Student: The target is a bacterial ABM domain-containing protein: MTIEYIRYVLVEHEPAALIAAYEQARVHLDMAPECLAYDLTQCDDEPNSLILRIEWTSGAAHMQGFRRGPHFPPFLAAIRAFIPEIAEMRHYRPRIVSGS

The starting binder is a nanobody of 126 residues: EVQLVESGGGLVQAGGSLRLFCAASGFISNSFTTAWLRQAPGKRREWVADINRYGSTNYADSVKDRFTISRDNAKNTVSLQMNSLKPEDTAIYFCARGLLTYGGEPMDDESDYFYWGQGTQVTVSS

Co-folded model of the target and the binder:
Amino acid sequence: MTIEYIRYVLVEHEPAALIAAYEQARVHLDMAPECLAYDLTQCDDEPNSLILRIEWTSGAAHMQGFRRGPHFPPFLAAIRAFIPEIAEMRHYRPRIVSGS
Amino acid sequence: EVQLVESGGGLVQAGGSLRLFCAASGFISNSFTTAWLRQAPGKRREWVADINRYGSTNYADSVKDRFTISRDNAKNTVSLQMNSLKPEDTAIYFCARGLLTYGGEPMDDESDYFYWGQGTQVTVSS
């Protein structure tokens, strides 16, 4: 399993536009067997700063499965306008330290 | 809006060198991988090299050890140094940007790229 964090820092778009775009895009994650979970969060102090967190079954499943599969083109189309405003996008090893 | 502009193309003798430049304008995210792809007459576009935001590089086998991709963050440019050029390197060279890959793996499929320049012609004569 790998965790993808995508941090947006919006300049040209309002947060509501990004949120609406992910409401459209999420169906393509829901249909993808490689995607285990996702959430979009917004910074309380800086409303234009948002983080998308996606749990992938593996880095290879993300890159060779999802990115090359039938669900990626419509997912990309839904969020393409916002990609220039991504400030950070990385994969992380999950749950090195965790609790509940 | 992101715009990519290539420069440095031209006519060169076999065995010569060229340096291509890719300049980006508009709002720029650090999360892109930048690549060079090329299209020879009558062939499909092929990936040549890429560089990610962390400086990790990948090369097609056909250009390895002859081409060097590099970036200058202060100038917001990516360049391709092409040495020991061969007639088979003749192509239109495109600068492109796509999403970052995990672990520095190559982005060797043109469908990984969604911002493109107009291309610059490189012609290598025998």

How does it sit on the target?

Tutor: It has no reliably predicted position. All structures and outcomes here are computed, and none has been confirmed by experiment. Residues are numbered sequentially along each chain, without an antibody numbering scheme.

Student: The first candidate is L99D, in the binder's CDR3 loop, where Leu99 has no assignable contacts. Should it go into affinity maturation?

Tutor: No; it is predicted to undermine binding. The binder's placement stays uncertain, so contacts cannot explain this, though trading a hydrophobic side chain for a charge would be costly if the position needs to be buried.

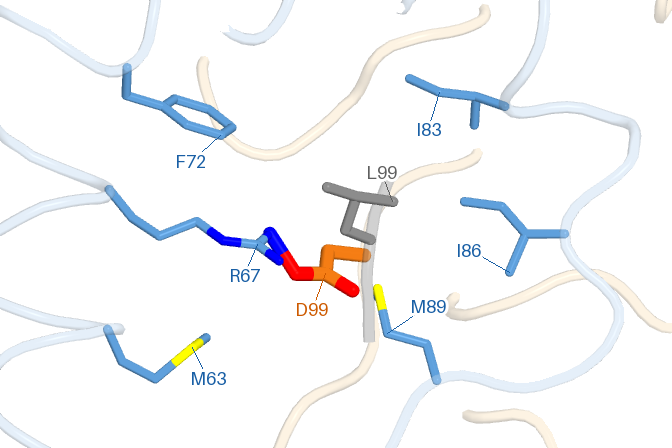
L99D near target Met63, Phe72 and Met89, with the old side chain gray, the new one orange and target residues blue. The close-ups each come from a single predicted structure, whose polar contacts are dashed; the discussion ignores those that don't recur across predictions.

Student: Does Y102H, which puts a smaller, more polar ring in CDR3, outperform the reference, our best design so far?

Tutor: No; predicted performance is on par. Neither ring can be placed against the target with confidence.

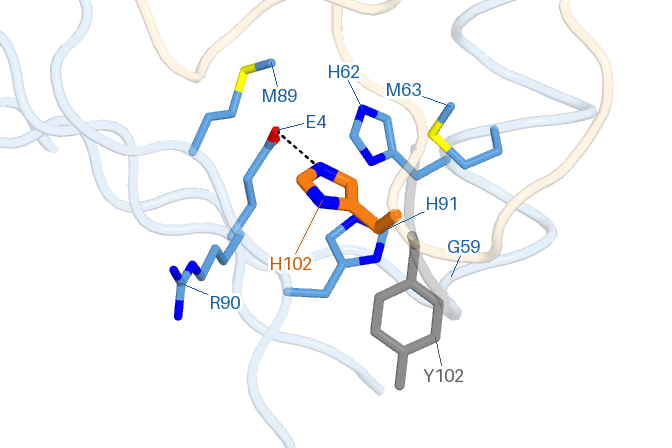
Y102H with target Glu4, His62, Met63 and His91.

Student: How would F27I, in CDR1, change engagement with the target?

Tutor: Modelled engagement is essentially unchanged. The position stays hydrophobic, and the docking stays unresolved.

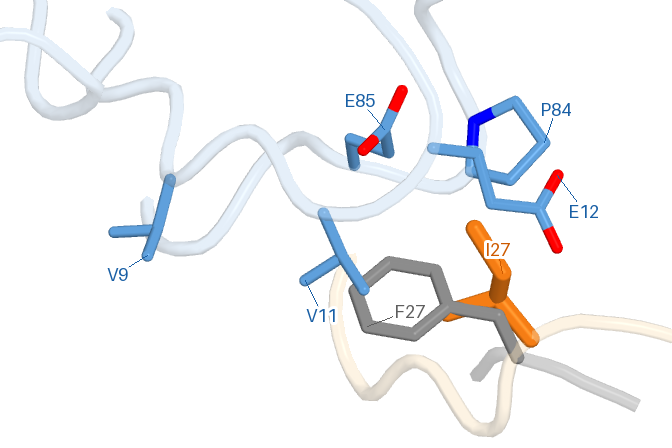
F27I with target Val9, Val11 and Pro84.

Student: F114Y adds a hydroxyl to a CDR3 ring. Is it predicted to strengthen or weaken binding?

Tutor: Neither; predicted binding stays about the same, with no dependable structure to show where the hydroxyl goes.

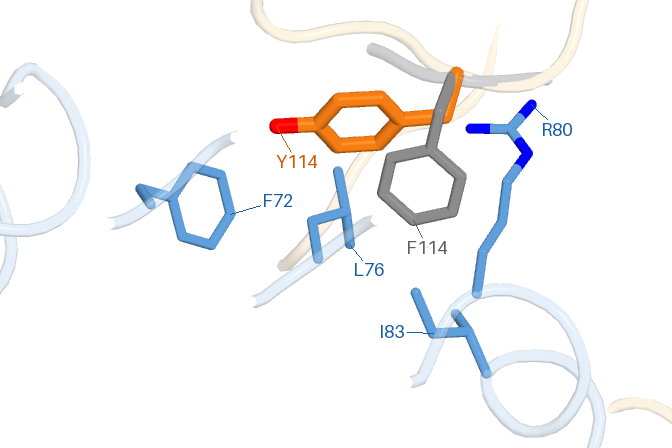
F114Y with target Phe72, Leu76, Arg80 and Ile83.

Student: Should the CDR1 pair S31K and F32M be taken forward?

Tutor: No; together they lower predicted binding. The added charge or the lost ring could be responsible, but there is no settled interface to consult.

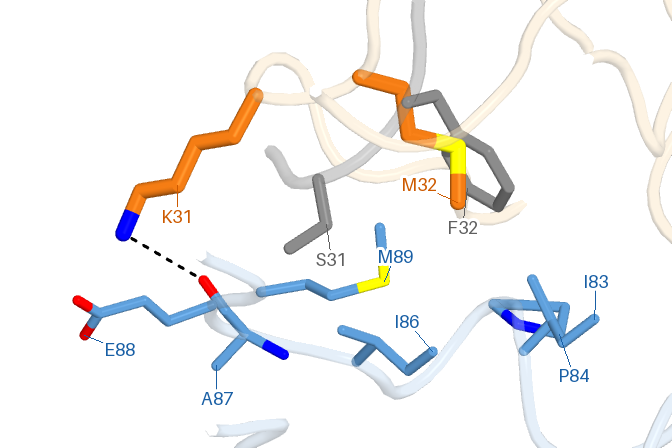
S31K and F32M with target Ile83, Ile86 and Ala87.

Student: Is it fair to say that S29N, also in CDR1, beats the reference?

Tutor: No; the two are predicted to be about level. One small polar residue replaces another, and the binder still finds no definite site.

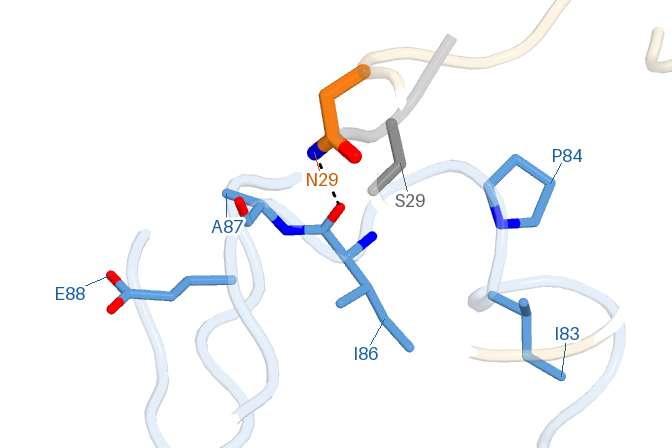
S29N with target Pro84, Ile86 and Glu88.

Student: What does removing a CDR3 charge with D108N do to engagement?

Tutor: It is expected to leave it much as it is. Placement remains uncertain, and the starting design is still the reference.

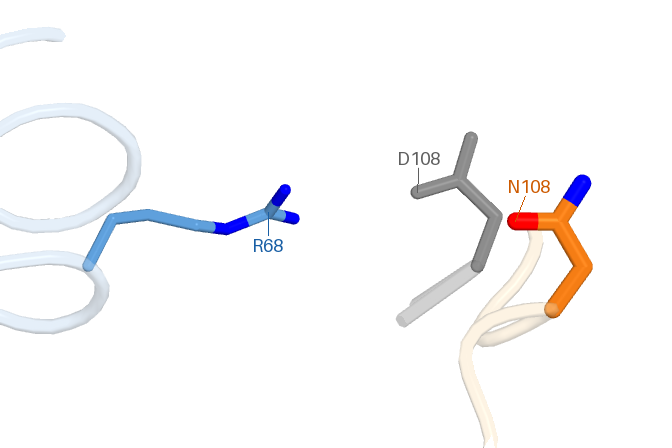
D108N with target Arg68.

Student: L100Q makes a CDR3 leucine polar, again with no known contacts to go on. Stronger or weaker?

Tutor: Predicted to be stronger, and this candidate becomes the reference. The binder now has a defined position. Its Gln100 hydrogen-bonds through its backbone to target Arg67, and through its side chain to the backbone of target Met89. Leucine cannot make that second bond, so the amide may help align the loop with the target's strand.

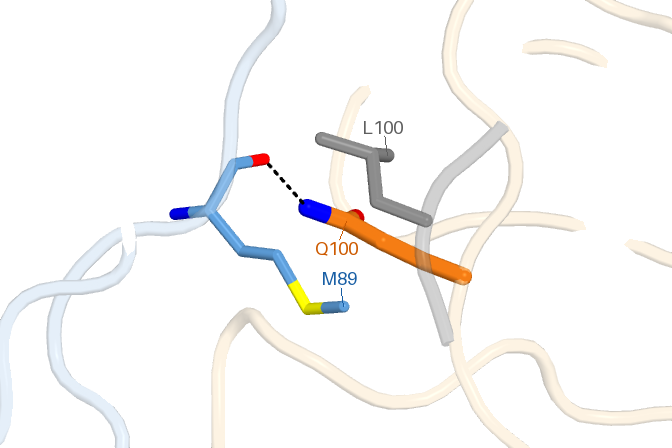
L100Q with target Met89.

Student: In this reference, binder Phe32 rests on target Ile83. Binder Tyr102 hydrogen-bonds to target Glu4 and Arg67 and lies against Glu4, His62, Met63, Met89, Arg90 and His91. Should F32V with Y102I go into maturation?

Tutor: No; the pair is predicted to undermine binding, and the defined placement disappears. Isoleucine has neither tyrosine's broad ring nor its hydroxyl, which is a plausible cause, but the smaller Val32 may contribute too.

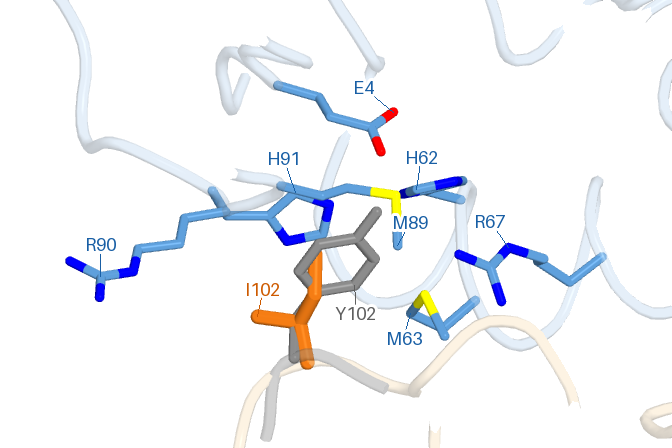
Y102I with target Glu4, Met63, Arg67 and His91.

Student: Now take F32L with E105L. Phe32 still rests on target Ile83, and Glu105, in CDR3, hydrogen-bonds to target Gln64. Does this candidate outperform the reference?

Tutor: Yes, in the prediction, and both mutations are kept. Leu32 only grazes Ile83, while Leu105 settles against Gly59, Ala60 and Met63 on a target helix. Binder Tyr54 also gains a hydrogen bond to the backbone of target Met89, and binder Met107 meets target Met63. That nonpolar helix surface probably suits leucine better than glutamate, although the effects of the two mutations are not separated.

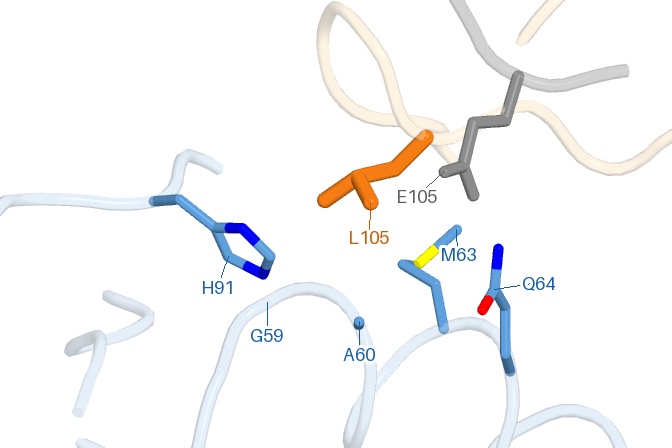
E105L with target Gly59, Ala60, Met63 and Gln64.

Student: How would L105G, which removes the side chain lying on target Gly59, Ala60 and Met63, change engagement?

Tutor: It weakens modelled engagement, so Leu105 stays. Gly105 makes no lasting contact and the binder shifts. Binder Ser31, Tyr54 and Gln100 lose their hydrogen bonds to target Ile83, Met89 and Arg67, respectively. In exchange, binder Phe27 meets target Glu85, and binder Ser29 bonds to the backbone of target Pro84 and Ile86, apparently without making up the loss. The leucine seems to hold the wider interface in place, and glycine may also loosen the loop.

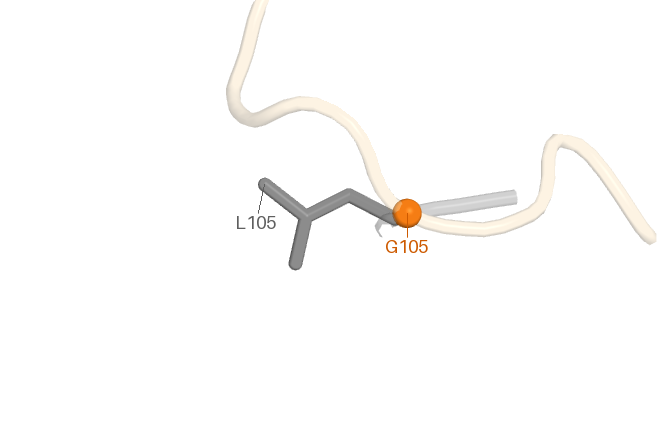
L105G, with the previous binder superimposed on the new pose.

Student: In CDR1, Phe27 leans on target Pro84 and Ile28 just brushes it. Would F27N with I28P strengthen or weaken binding?

Tutor: Neither; predicted binding is about the same, and the pair is not kept. Neither new residue holds a contact with the target, while binder Gln100 regains its bond to the backbone of target Met89, which the current reference lacks. These CDR1 contacts appear dispensable at this stage, or else that bond offsets their loss.

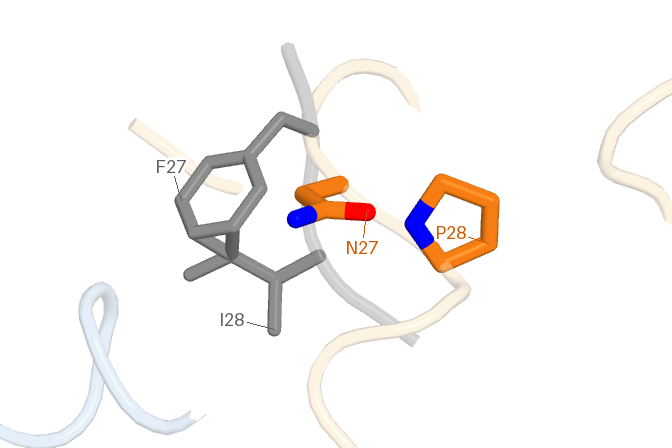
F27N and I28P, with the previous binder superimposed on the new pose.

Student: Thr101, in CDR3, sits against target Met63. Should T101S be taken forward?

Tutor: Yes; it is predicted to boost binding and joins the reference. Ser101 makes only glancing contact with target Met63 and His91, so contacts do not explain the gain. Perhaps the loop sits more comfortably without a branched side chain here.

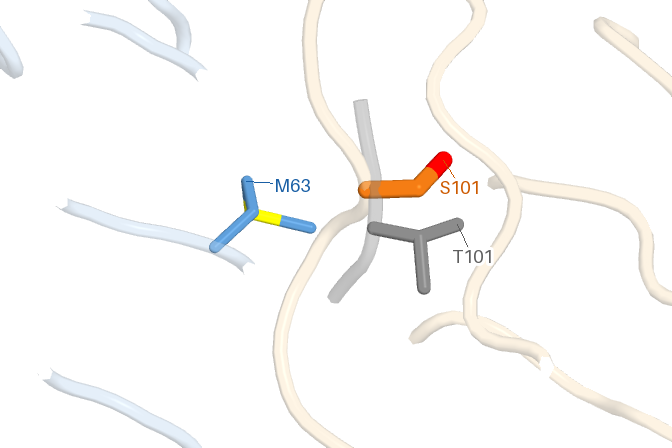
T101S with target Met63.

Student: Neither Arg53 in CDR2 nor Gly103 in CDR3 is in consistent contact with the target. Does R53S with G103P outperform the reference?

Tutor: It does, by a large predicted margin, and both are carried forward. Ser53 and Pro103 make no consistent contact either, so the cause may be indirect. Proline could stiffen CDR3 in a useful shape, and removing arginine could ease repulsion from a site that has several arginines. Neither mutation can be credited alone.

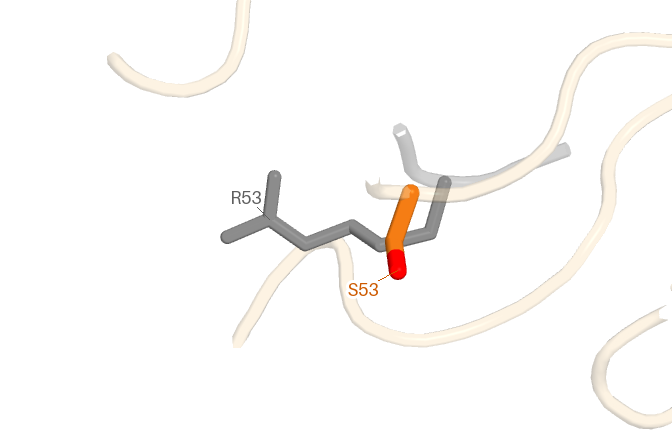
R53S in the binder's CDR2.

Student: Binder Leu105 now touches target Ala60 and Met63. Binder Phe114 nestles among target Phe72, Leu76, Arg80 and Ile83, with its backbone hydrogen-bonded to Arg80. How would L105H with F114V change engagement?

Tutor: It weakens predicted engagement, and the reference stands. His105 still lies on target Gly59, Ala60 and Met63. Val114 keeps the backbone bond and touches Leu76 and Ile83, but no longer packs against Phe72 or Arg80. Binder Tyr102 trades target Thr2 and Gly59 for Glu4, Met89 and Arg90, and binder Met107 leaves target Met63. Valine may be too small for its patch, histidine too polar for the helix surface, or both.

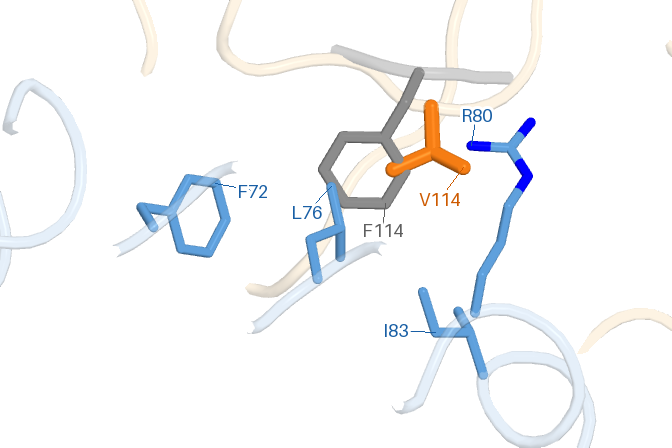
F114V with target Phe72, Leu76, Arg80 and Ile83.

Student: Binder Ser101 lightly touches target Met63 and His91. With Ser53 and Pro103 in place, is the reversal S101T predicted to strengthen or weaken binding?

Tutor: Predicted to weaken it, so serine stays. Thr101 makes the same faint contacts, and binder Ser29 gains a backbone-to-backbone hydrogen bond with target Pro84, none of which accounts for the loss. Serine is now preferred in two backgrounds, possibly because of loop shape.

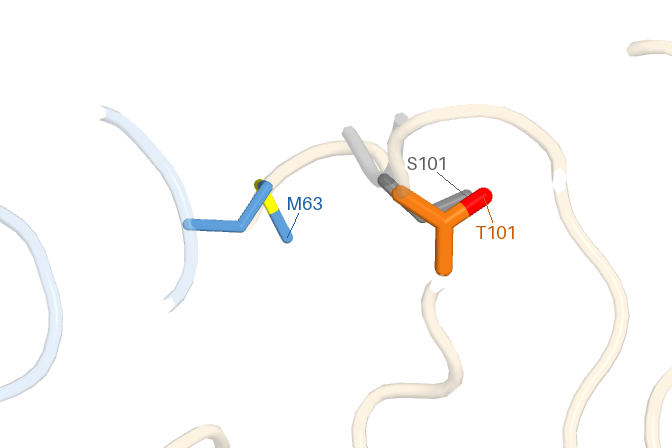
S101T with target Met63.

Student: Should S101V with S111W go into maturation? Ser101 has those light contacts with target Met63 and His91, while Ser111, also in CDR3, has no stable partner on the target.

Tutor: No; predicted binding falls sharply. Val101 presses on target Met63, and Trp111 finds no stable partner. Valine branches close to the backbone as threonine does, which fits a preference for an unbranched residue at 101, but the bulky tryptophan could also disturb the loop.

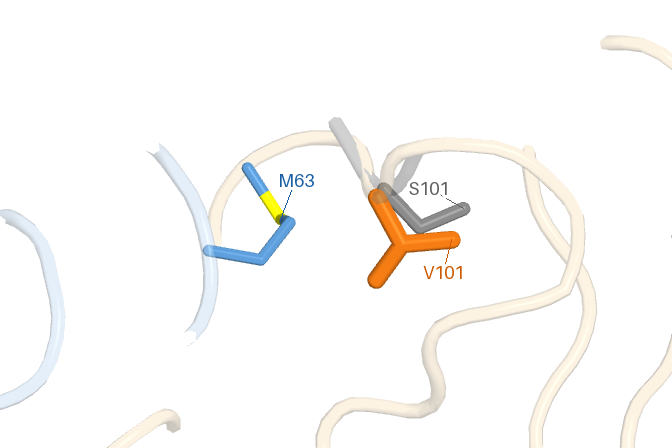
S101V with target Met63.

Student: Which design is best overall?

Tutor: The one carrying F32L, R53S, L100Q, T101S, G103P and E105L: EVQLVESGGGLVQAGGSLRLFCAASGFISNSLTTAWLRQAPGKRREWVADINSYGSTNYADSVKDRFTISRDNAKNTVSLQMNSLKPEDTAIYFCARGLQSYPGLPMDDESDYFYWGQGTQVTVSS

It is predicted to bind far better than the starting design, with a confidently modelled interface.

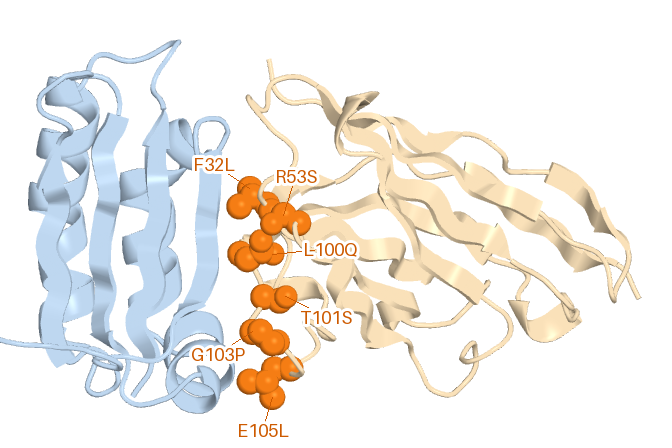
The whole final complex, with the target pale blue, the binder pale orange and side chains that differ from the start as orange spheres.

Student: So what does this target want from a binder?

Tutor: The predictions favor a largely hydrophobic CDR3 surface supported by polar anchors. Binder Leu99 lies against target Arg67, Phe72, Ile83 and Met89, and the large ring of Phe114 covers target Phe72, Leu76, Arg80 and Ile83. Binder Tyr102, Leu105 and Met107 gather around target Met63. Glutamine is favored over leucine at 100, where it ends up with a backbone bond to target Arg67 and packing against Met89. Binder Asp108 and Asp112 form salt bridges with target Arg68, though their value in this docked arrangement is untested.

Outside CDR3, binder residues 27, 28, 31 and 32 line the target from Pro84 to Ala87, although 27 and 28 tolerate replacement in an earlier reference, and binder Tyr54 rests on target Arg90. The predictions also favor residues with little or no contact: a small serine at 101, and Ser53 together with Pro103.

They argue against aspartate at 99, threonine at 101 and glycine at 105. They also disfavor S31K with F32M, F32V with Y102I, L105H with F114V, and especially S101V with S111W, though those verdicts apply only to the pairs.